Mutating a nanobody against the UPF0102 protein GX659_01365

The target was GX659_01365, a bacterial protein of the UPF0102 family. Its site comprised a helix, two strands and nearby loop residues.

Target sequence: MPKTGVNNRVFGNYGEDLAAEFLSSRGFKIIGRNLSYGPGELDIVAQKGDELHFIEVKTRFSDDFVSPLDAITDKKQRKMLLASECFLMDSSNTFDPDDPPPCFFDVIAIEQKEGGENIELFEDVFQFEL

Starting nanobody: QVQLVESGGGSVQAGGSLRLSCAASGVTSSLDSMGWFRQAPGKQREFVAAITISTGETYYADSVKGRFTITRDNAKNTMYLQMDSLKPEDTAVYYCNAILINGENTASIYWGQGTQVTVSS

Residues are numbered sequentially along each chain, not by an antibody scheme. None of these nanobodies was made or assayed, so every structure and outcome is a prediction.

At the start, the nanobody's framework, CDR1 and CDR2 lay against the target helix, from Y14 to S25. CDR3 touched the helix too, and paired its backbone with the target strands at E117, I119 and L121. Each round mutated the running best and was compared with it.

Round 1. S to N at position 108, in CDR3, came out ahead in the prediction. Both side chains hydrogen-bonded to target N118, but in the variant the backbone of neighboring binder A107 also bonded to that residue. The amide may have suited this polar spot better than the shorter hydroxyl. The variant became the running best.

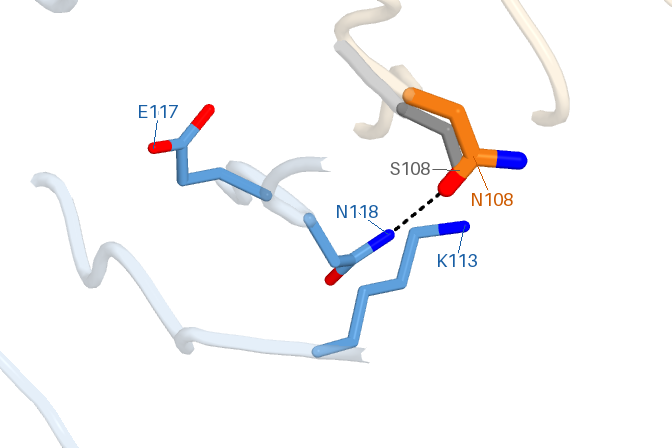
S to N at position 108 near target K113, E117 and N118, with the old side chain in gray, the new one in orange and target residues in blue. Each close-up shows one of several predicted models, with close polar atoms joined by dashes; the description keeps to bonds found in a majority of the models.

Round 2. S to Y at position 33, in CDR1, and N to Y at position 97, in CDR3, made the nanobody far less likely to bind, by the model. Binder S33 had grazed target E21 and S25, while N97 had hydrogen-bonded to E21. The variant could not be placed reliably on the target. Two large rings may have crowded the space around E21, though either could have been responsible.

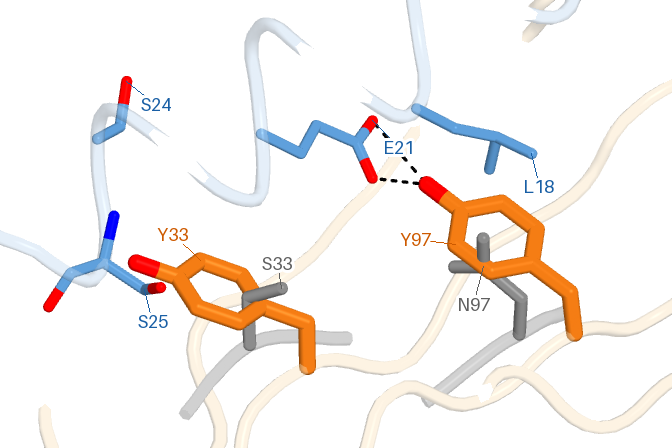
S to Y at position 33 and N to Y at position 97, with target L18, E21, S24 and S25.

Round 3. T to S at position 106 and N to K at position 108, both in CDR3, were together computed to be strongly unfavorable. Serine still rested against target E120, as threonine had. Lysine gave up the hydrogen bond to target N118 and only brushed that residue and E117, and the bond from binder A107 to N118 disappeared. The contacts suggested that lysine was the costlier mutation, but it was not tested alone.

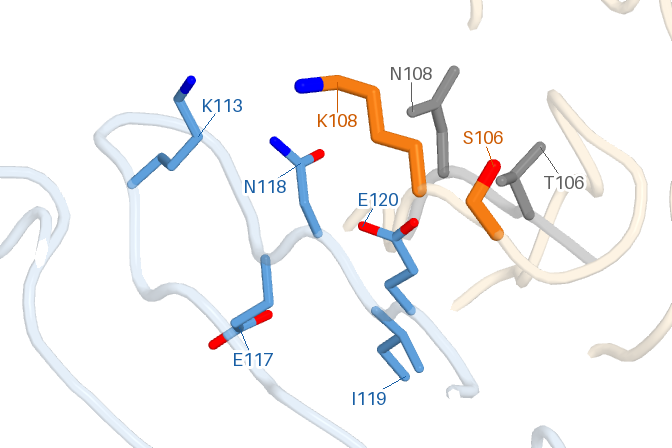
T to S at position 106 and N to K at position 108, with target K113 and E117 through E120.

Round 4. A to P at position 107, in CDR3, came out far behind in the prediction. Alanine had nestled against target F22 while its backbone bonded to N118 and I119. With proline, no dependable binding arrangement emerged. Proline lacks a backbone NH and restricts the shape of the chain, so it probably disrupted the strand pairing.

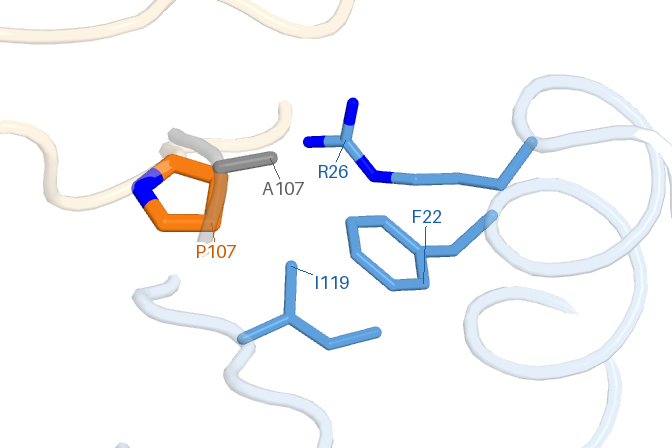
A to P at position 107, with target F22, R26 and I119.

Round 5. With D to Q at position 32, in CDR1, and I to R at position 99, in CDR3, the nanobody was much less likely to bind, by the model. Binder D32 had hydrogen-bonded to target S25, and I99 had lain against E21 and F22. The variant's position on the target was too uncertain to assign contacts. A long, charged arginine may have fitted poorly beside the F22 ring, although its effect could not be separated from that of glutamine.

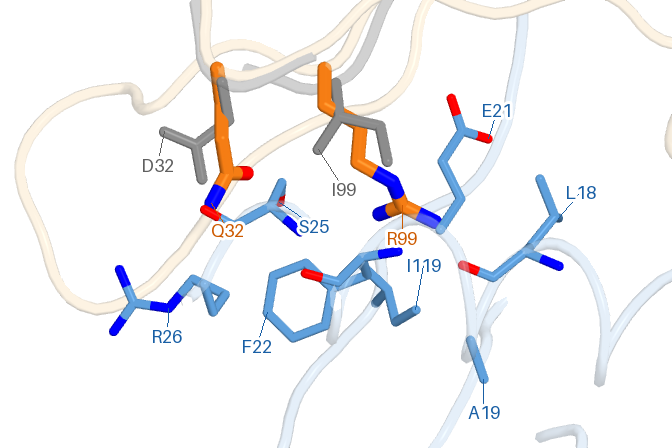
D to Q at position 32 and I to R at position 99, with the variant overlaid on the earlier design's pose near target E21, F22, S25 and R26.

Round 6. N to L at position 102 and I to V at position 109, both in CDR3, were computed to be favorable. Leucine, like asparagine, made only glancing contact with target N118. Valine preserved isoleucine's contacts with target L18, E117 and I119, including the backbone bond to E117, as befits another branched, nonpolar residue suited to strands. Binder I101 newly reached target F22, hinting at a better-seated loop, but neither mutation could be credited alone. Both entered the running best.

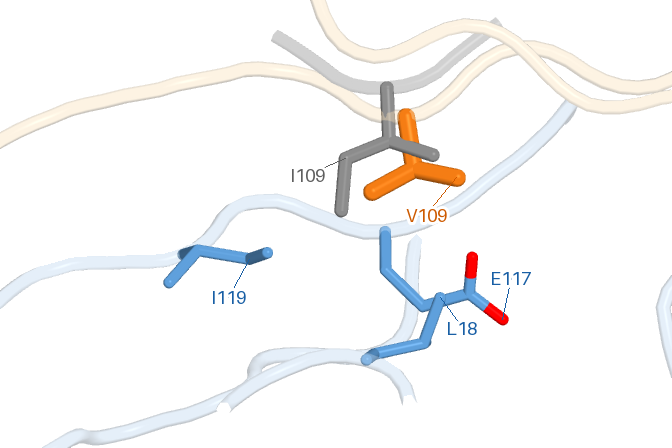
I to V at position 109, with target L18, E117 and I119.

Round 7. T to N at position 52, in CDR2, and N to G at position 97, in CDR3, came out behind in the prediction. Threonine had pressed against target S25, whereas asparagine only skimmed S24 and S25. Glycine, having no side chain, lost the hydrogen bond to target E21. A contact gained between binder Q44 and target V10 apparently did not make up for these losses on the helix.

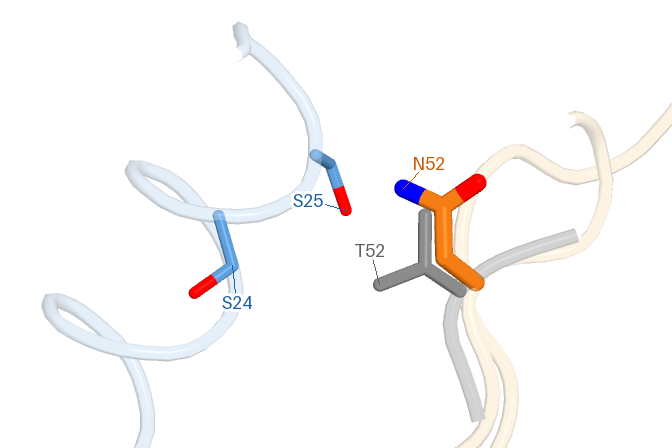
T to N at position 52, with target S24 and S25.

Round 8. N to Y at position 105 and A to F at position 107, both in CDR3, were computed to be highly unfavorable. The backbone bonds from both positions survived, and phenylalanine reached target R26 as well as F22. However, position 105 stopped packing against target L121. Binder S33 also lost a hydrogen bond to target E21, F37 lost contact with L18, and I101 left F22. The added bulk may have wedged the nanobody away from the helix.

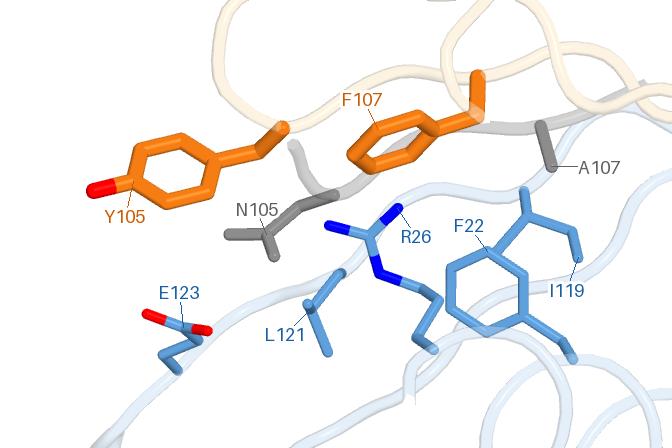
N to Y at position 105 and A to F at position 107, with target F22, R26, I119, L121 and E123.

Round 9. M to G at position 34, in CDR1, and N to G at position 97, in CDR3, left the nanobody less likely to bind, by the model. Methionine's faint contact with target E21 vanished, as did asparagine's hydrogen bond to it. Binder I101 gained contact with target S25, while D32 lost its bond there. This second setback involving G97 suggested that the bond to E21 mattered, although removing a methionine that usually faces the nanobody core could also have hurt.

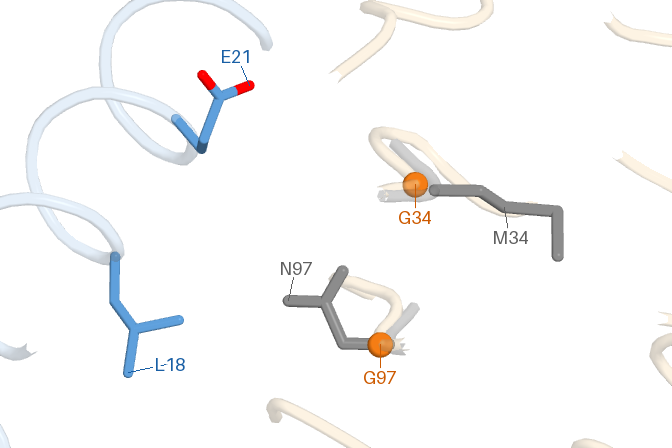
M to G at position 34 and N to G at position 97, with target L18 and E21.

Round 10. S to N at position 33, in CDR1, came out about level in the prediction. Serine's hydrogen bond to target E21 gave way to light contact with E21 and S25. Binder D32 lost its bond to S25, while F37 gained contact with E21. The serine's bond therefore seemed dispensable, and the running best stayed as it was.

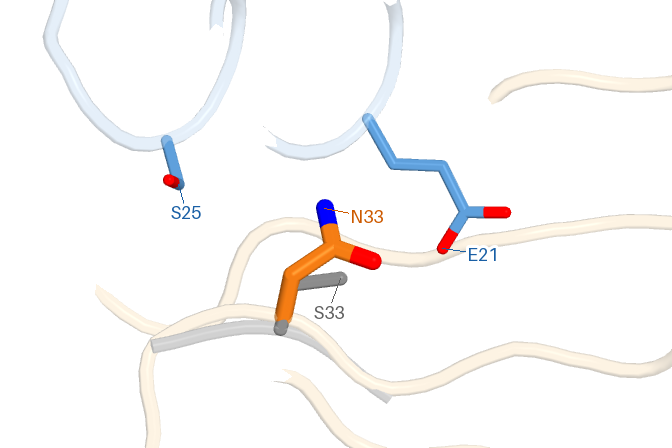
S to N at position 33, with target E21 and S25.

Round 11. D to E at position 32, in CDR1, and I to L at position 99, in CDR3, were computed to be roughly neutral. Glutamate touched target S25 without aspartate's hydrogen bond, and leucine covered E21 and F22 as isoleucine had. Binder T106 lost contact with target E120. Preserving the charge at one position and the nonpolar bulk at the other appeared to be enough, but neither mutation was kept.

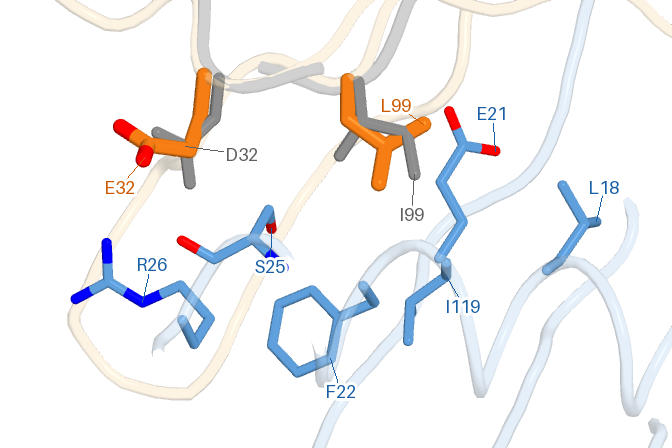
D to E at position 32 and I to L at position 99, with target E21, F22, S25 and R26.

Round 12. L to P at position 102, in CDR3, came out behind in the prediction. Leucine had only grazed target N118, and proline made no consistent contact, while binder N105 gained a hydrogen bond to target R26. These small changes did not explain the result. Proline may have constrained the loop in an unhelpful shape.

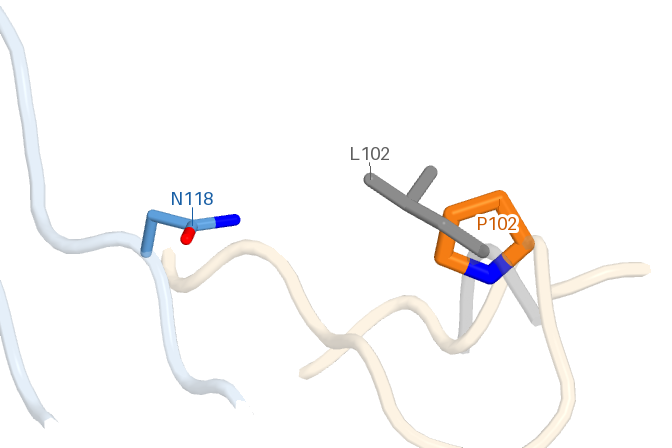
L to P at position 102, with target N118.

Round 13. After E to P at position 104, in CDR3, the nanobody was about as likely to bind, by the model. Both residues hydrogen-bonded to target R26 through the backbone, which proline can still do with its carbonyl oxygen. Binder D32 gained a salt bridge with R26, and I101 lost contact with target F22. The acidic side chain at 104 seemed unnecessary, but the mutation was not carried forward.

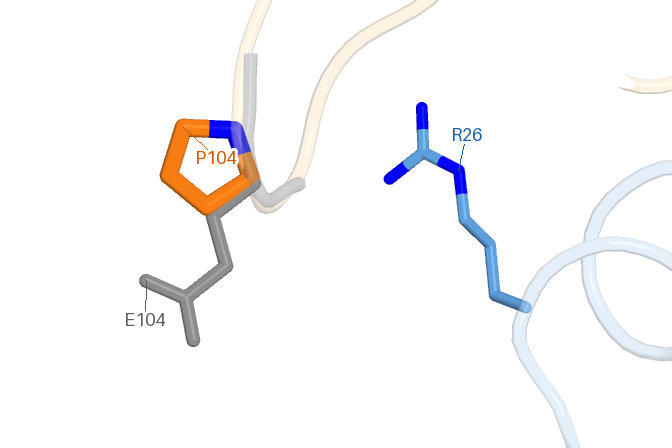
E to P at position 104, with target R26.

Round 14. T to L at position 52, in CDR2, was computed to make little difference. The larger leucine covered target S24 in addition to S25. Elsewhere, binder Q44 reached target V10, I101 reached S25 and N105 bonded to R26, while D32 lost its bond to S25. The extra contacts brought no predicted advantage, and threonine remained.

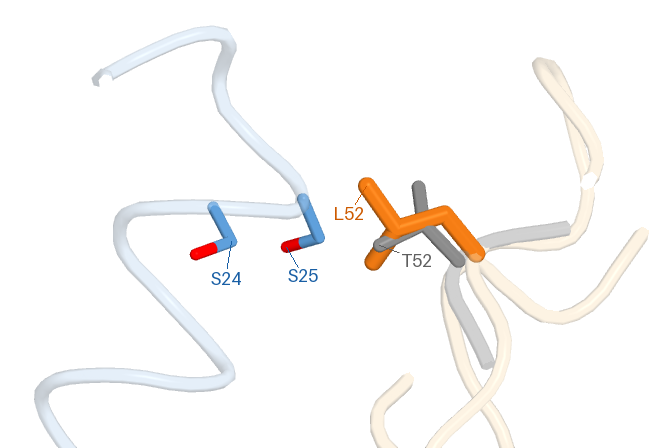
T to L at position 52, with target S24 and S25.

Round 15. D to Y at position 32, in CDR1, and I to W at position 99, in CDR3, came out far behind in the prediction. Tyrosine touched target S25 without the hydrogen bond, and tryptophan extended beyond E21 and F22 to L18 and I119. The nanobody shifted on the target, with N108 meeting target K113 and W111 bonding to G115. Binder F37 lost target Y14 and D17, and S33 lost its bond to E21. The rings probably demanded more room than the original arrangement offered.

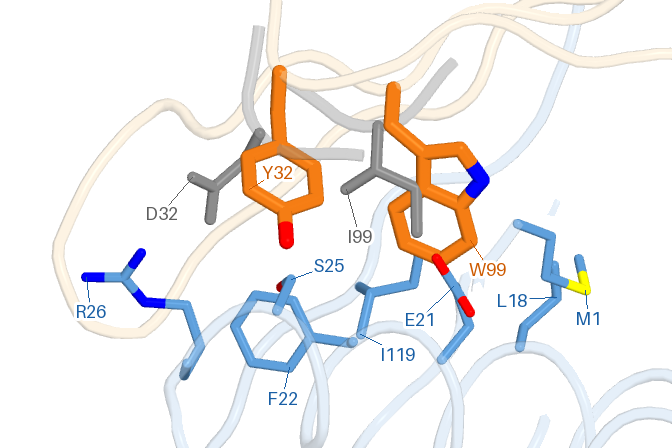
D to Y at position 32 and I to W at position 99, with target L18, E21, F22, S25, R26 and I119.

Round 16. S to T at position 33, in CDR1, was computed to be unfavorable. Threonine lay against target E21 but did not hydrogen-bond to it as serine had. That loss alone was an incomplete explanation, since asparagine had given up the same bond without a penalty. Threonine's branching close to the backbone may have been awkward here.

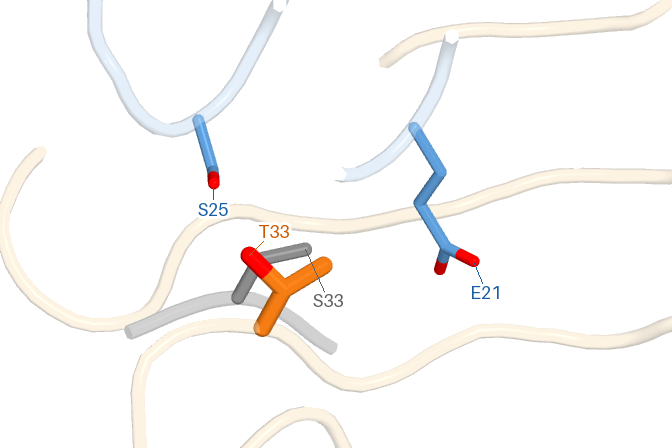
S to T at position 33, with target E21 and S25.

Round 17. I to R at position 101 and E to N at position 104, both in CDR3, made the nanobody more likely to bind, by the model. Isoleucine had touched target F22 and R26, whereas arginine lay against R26 despite their shared positive charge. Position 104 kept its backbone bond to R26, and binder T106 gained one. Binder D32 exchanged its bond to target S25 for a salt bridge with R26. These gains may have outweighed the repulsion, though that salt bridge had also appeared in round 13 without a net benefit. Neither mutation was isolated, and both joined the running best.

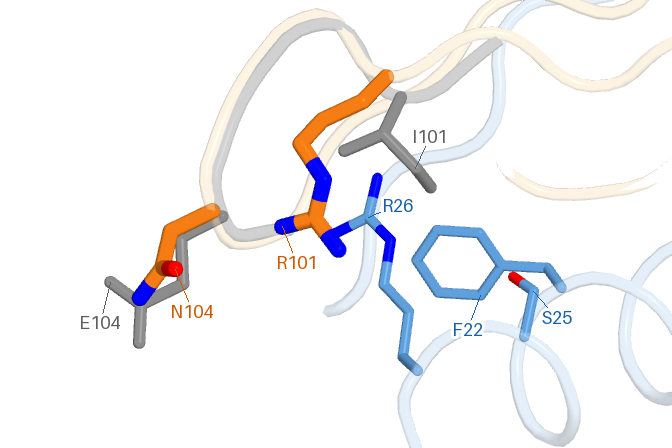
I to R at position 101 and E to N at position 104, with target F22, S25 and R26.

Round 18. S to P at position 33, in CDR1, and Y to P at position 59, in CDR2, came out behind in the prediction. P33 touched target E21 without serine's hydrogen bond, and P59 lost tyrosine's contact with S24. Binder F37 gained contact with E21 and N105 bonded to target R26, but R26 lost its salt bridge with D32 and its bonds to the backbone of G103 and T106. One or both prolines may have distorted the surface facing the helix.

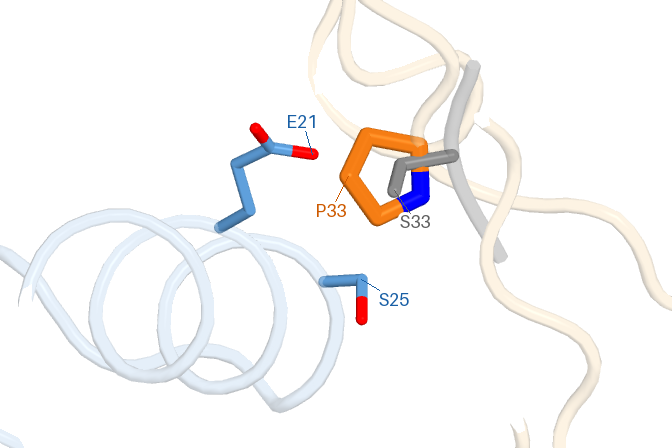
S to P at position 33, with target E21 and S25.

The overall best was the design from round 17. It carried S to N at position 108, N to L at 102, I to V at 109, I to R at 101 and E to N at 104, all in CDR3. It came out far ahead of the starting nanobody in the prediction, and its interface was modelled with confidence.

Final nanobody: QVQLVESGGGSVQAGGSLRLSCAASGVTSSLDSMGWFRQAPGKQREFVAAITISTGETYYADSVKGRFTITRDNAKNTMYLQMDSLKPEDTAVYYCNAILRLGNNTANVYWGQGTQVTVSS

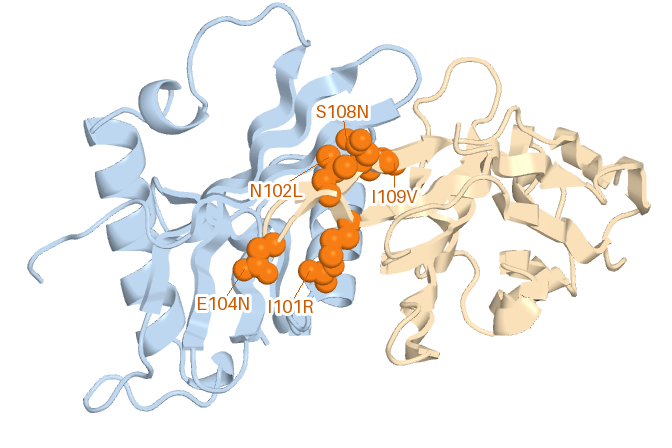
The whole final complex, with the target in pale blue, the nanobody in pale orange and the side chains that differ from the start as orange spheres.

For this target, the predictions favored a binder that covered the helix while pairing its CDR3 backbone with the strands. Binder positions 105, 107 and 109 carried that pairing, to target L121, I119 and E117. The preferred side chains were a small alanine at 107 against target F22, asparagine at 108 bonding to N118, and a branched, nonpolar residue at 109 against L18 and I119.

Along the helix, framework F37, R45, F47 and W111 together covered target Y14, D17 and L18, and Y59 rested on S24. Around target E21, the predictions favored asparagine at binder position 97, isoleucine or leucine at 99, and serine or asparagine at 33. Threonine or leucine served at 52 beside target S25. In the best design, target R26 was held by the acidic D32 and the backbone of binder residues 103, 104 and 106.

The predictions argued against proline at 102 or 107 and threonine at 33. On evidence from paired mutations only, they also disfavored glycine at 97, arginine at 99, lysine at 108, and large rings in the close quarters around target E21 and F22.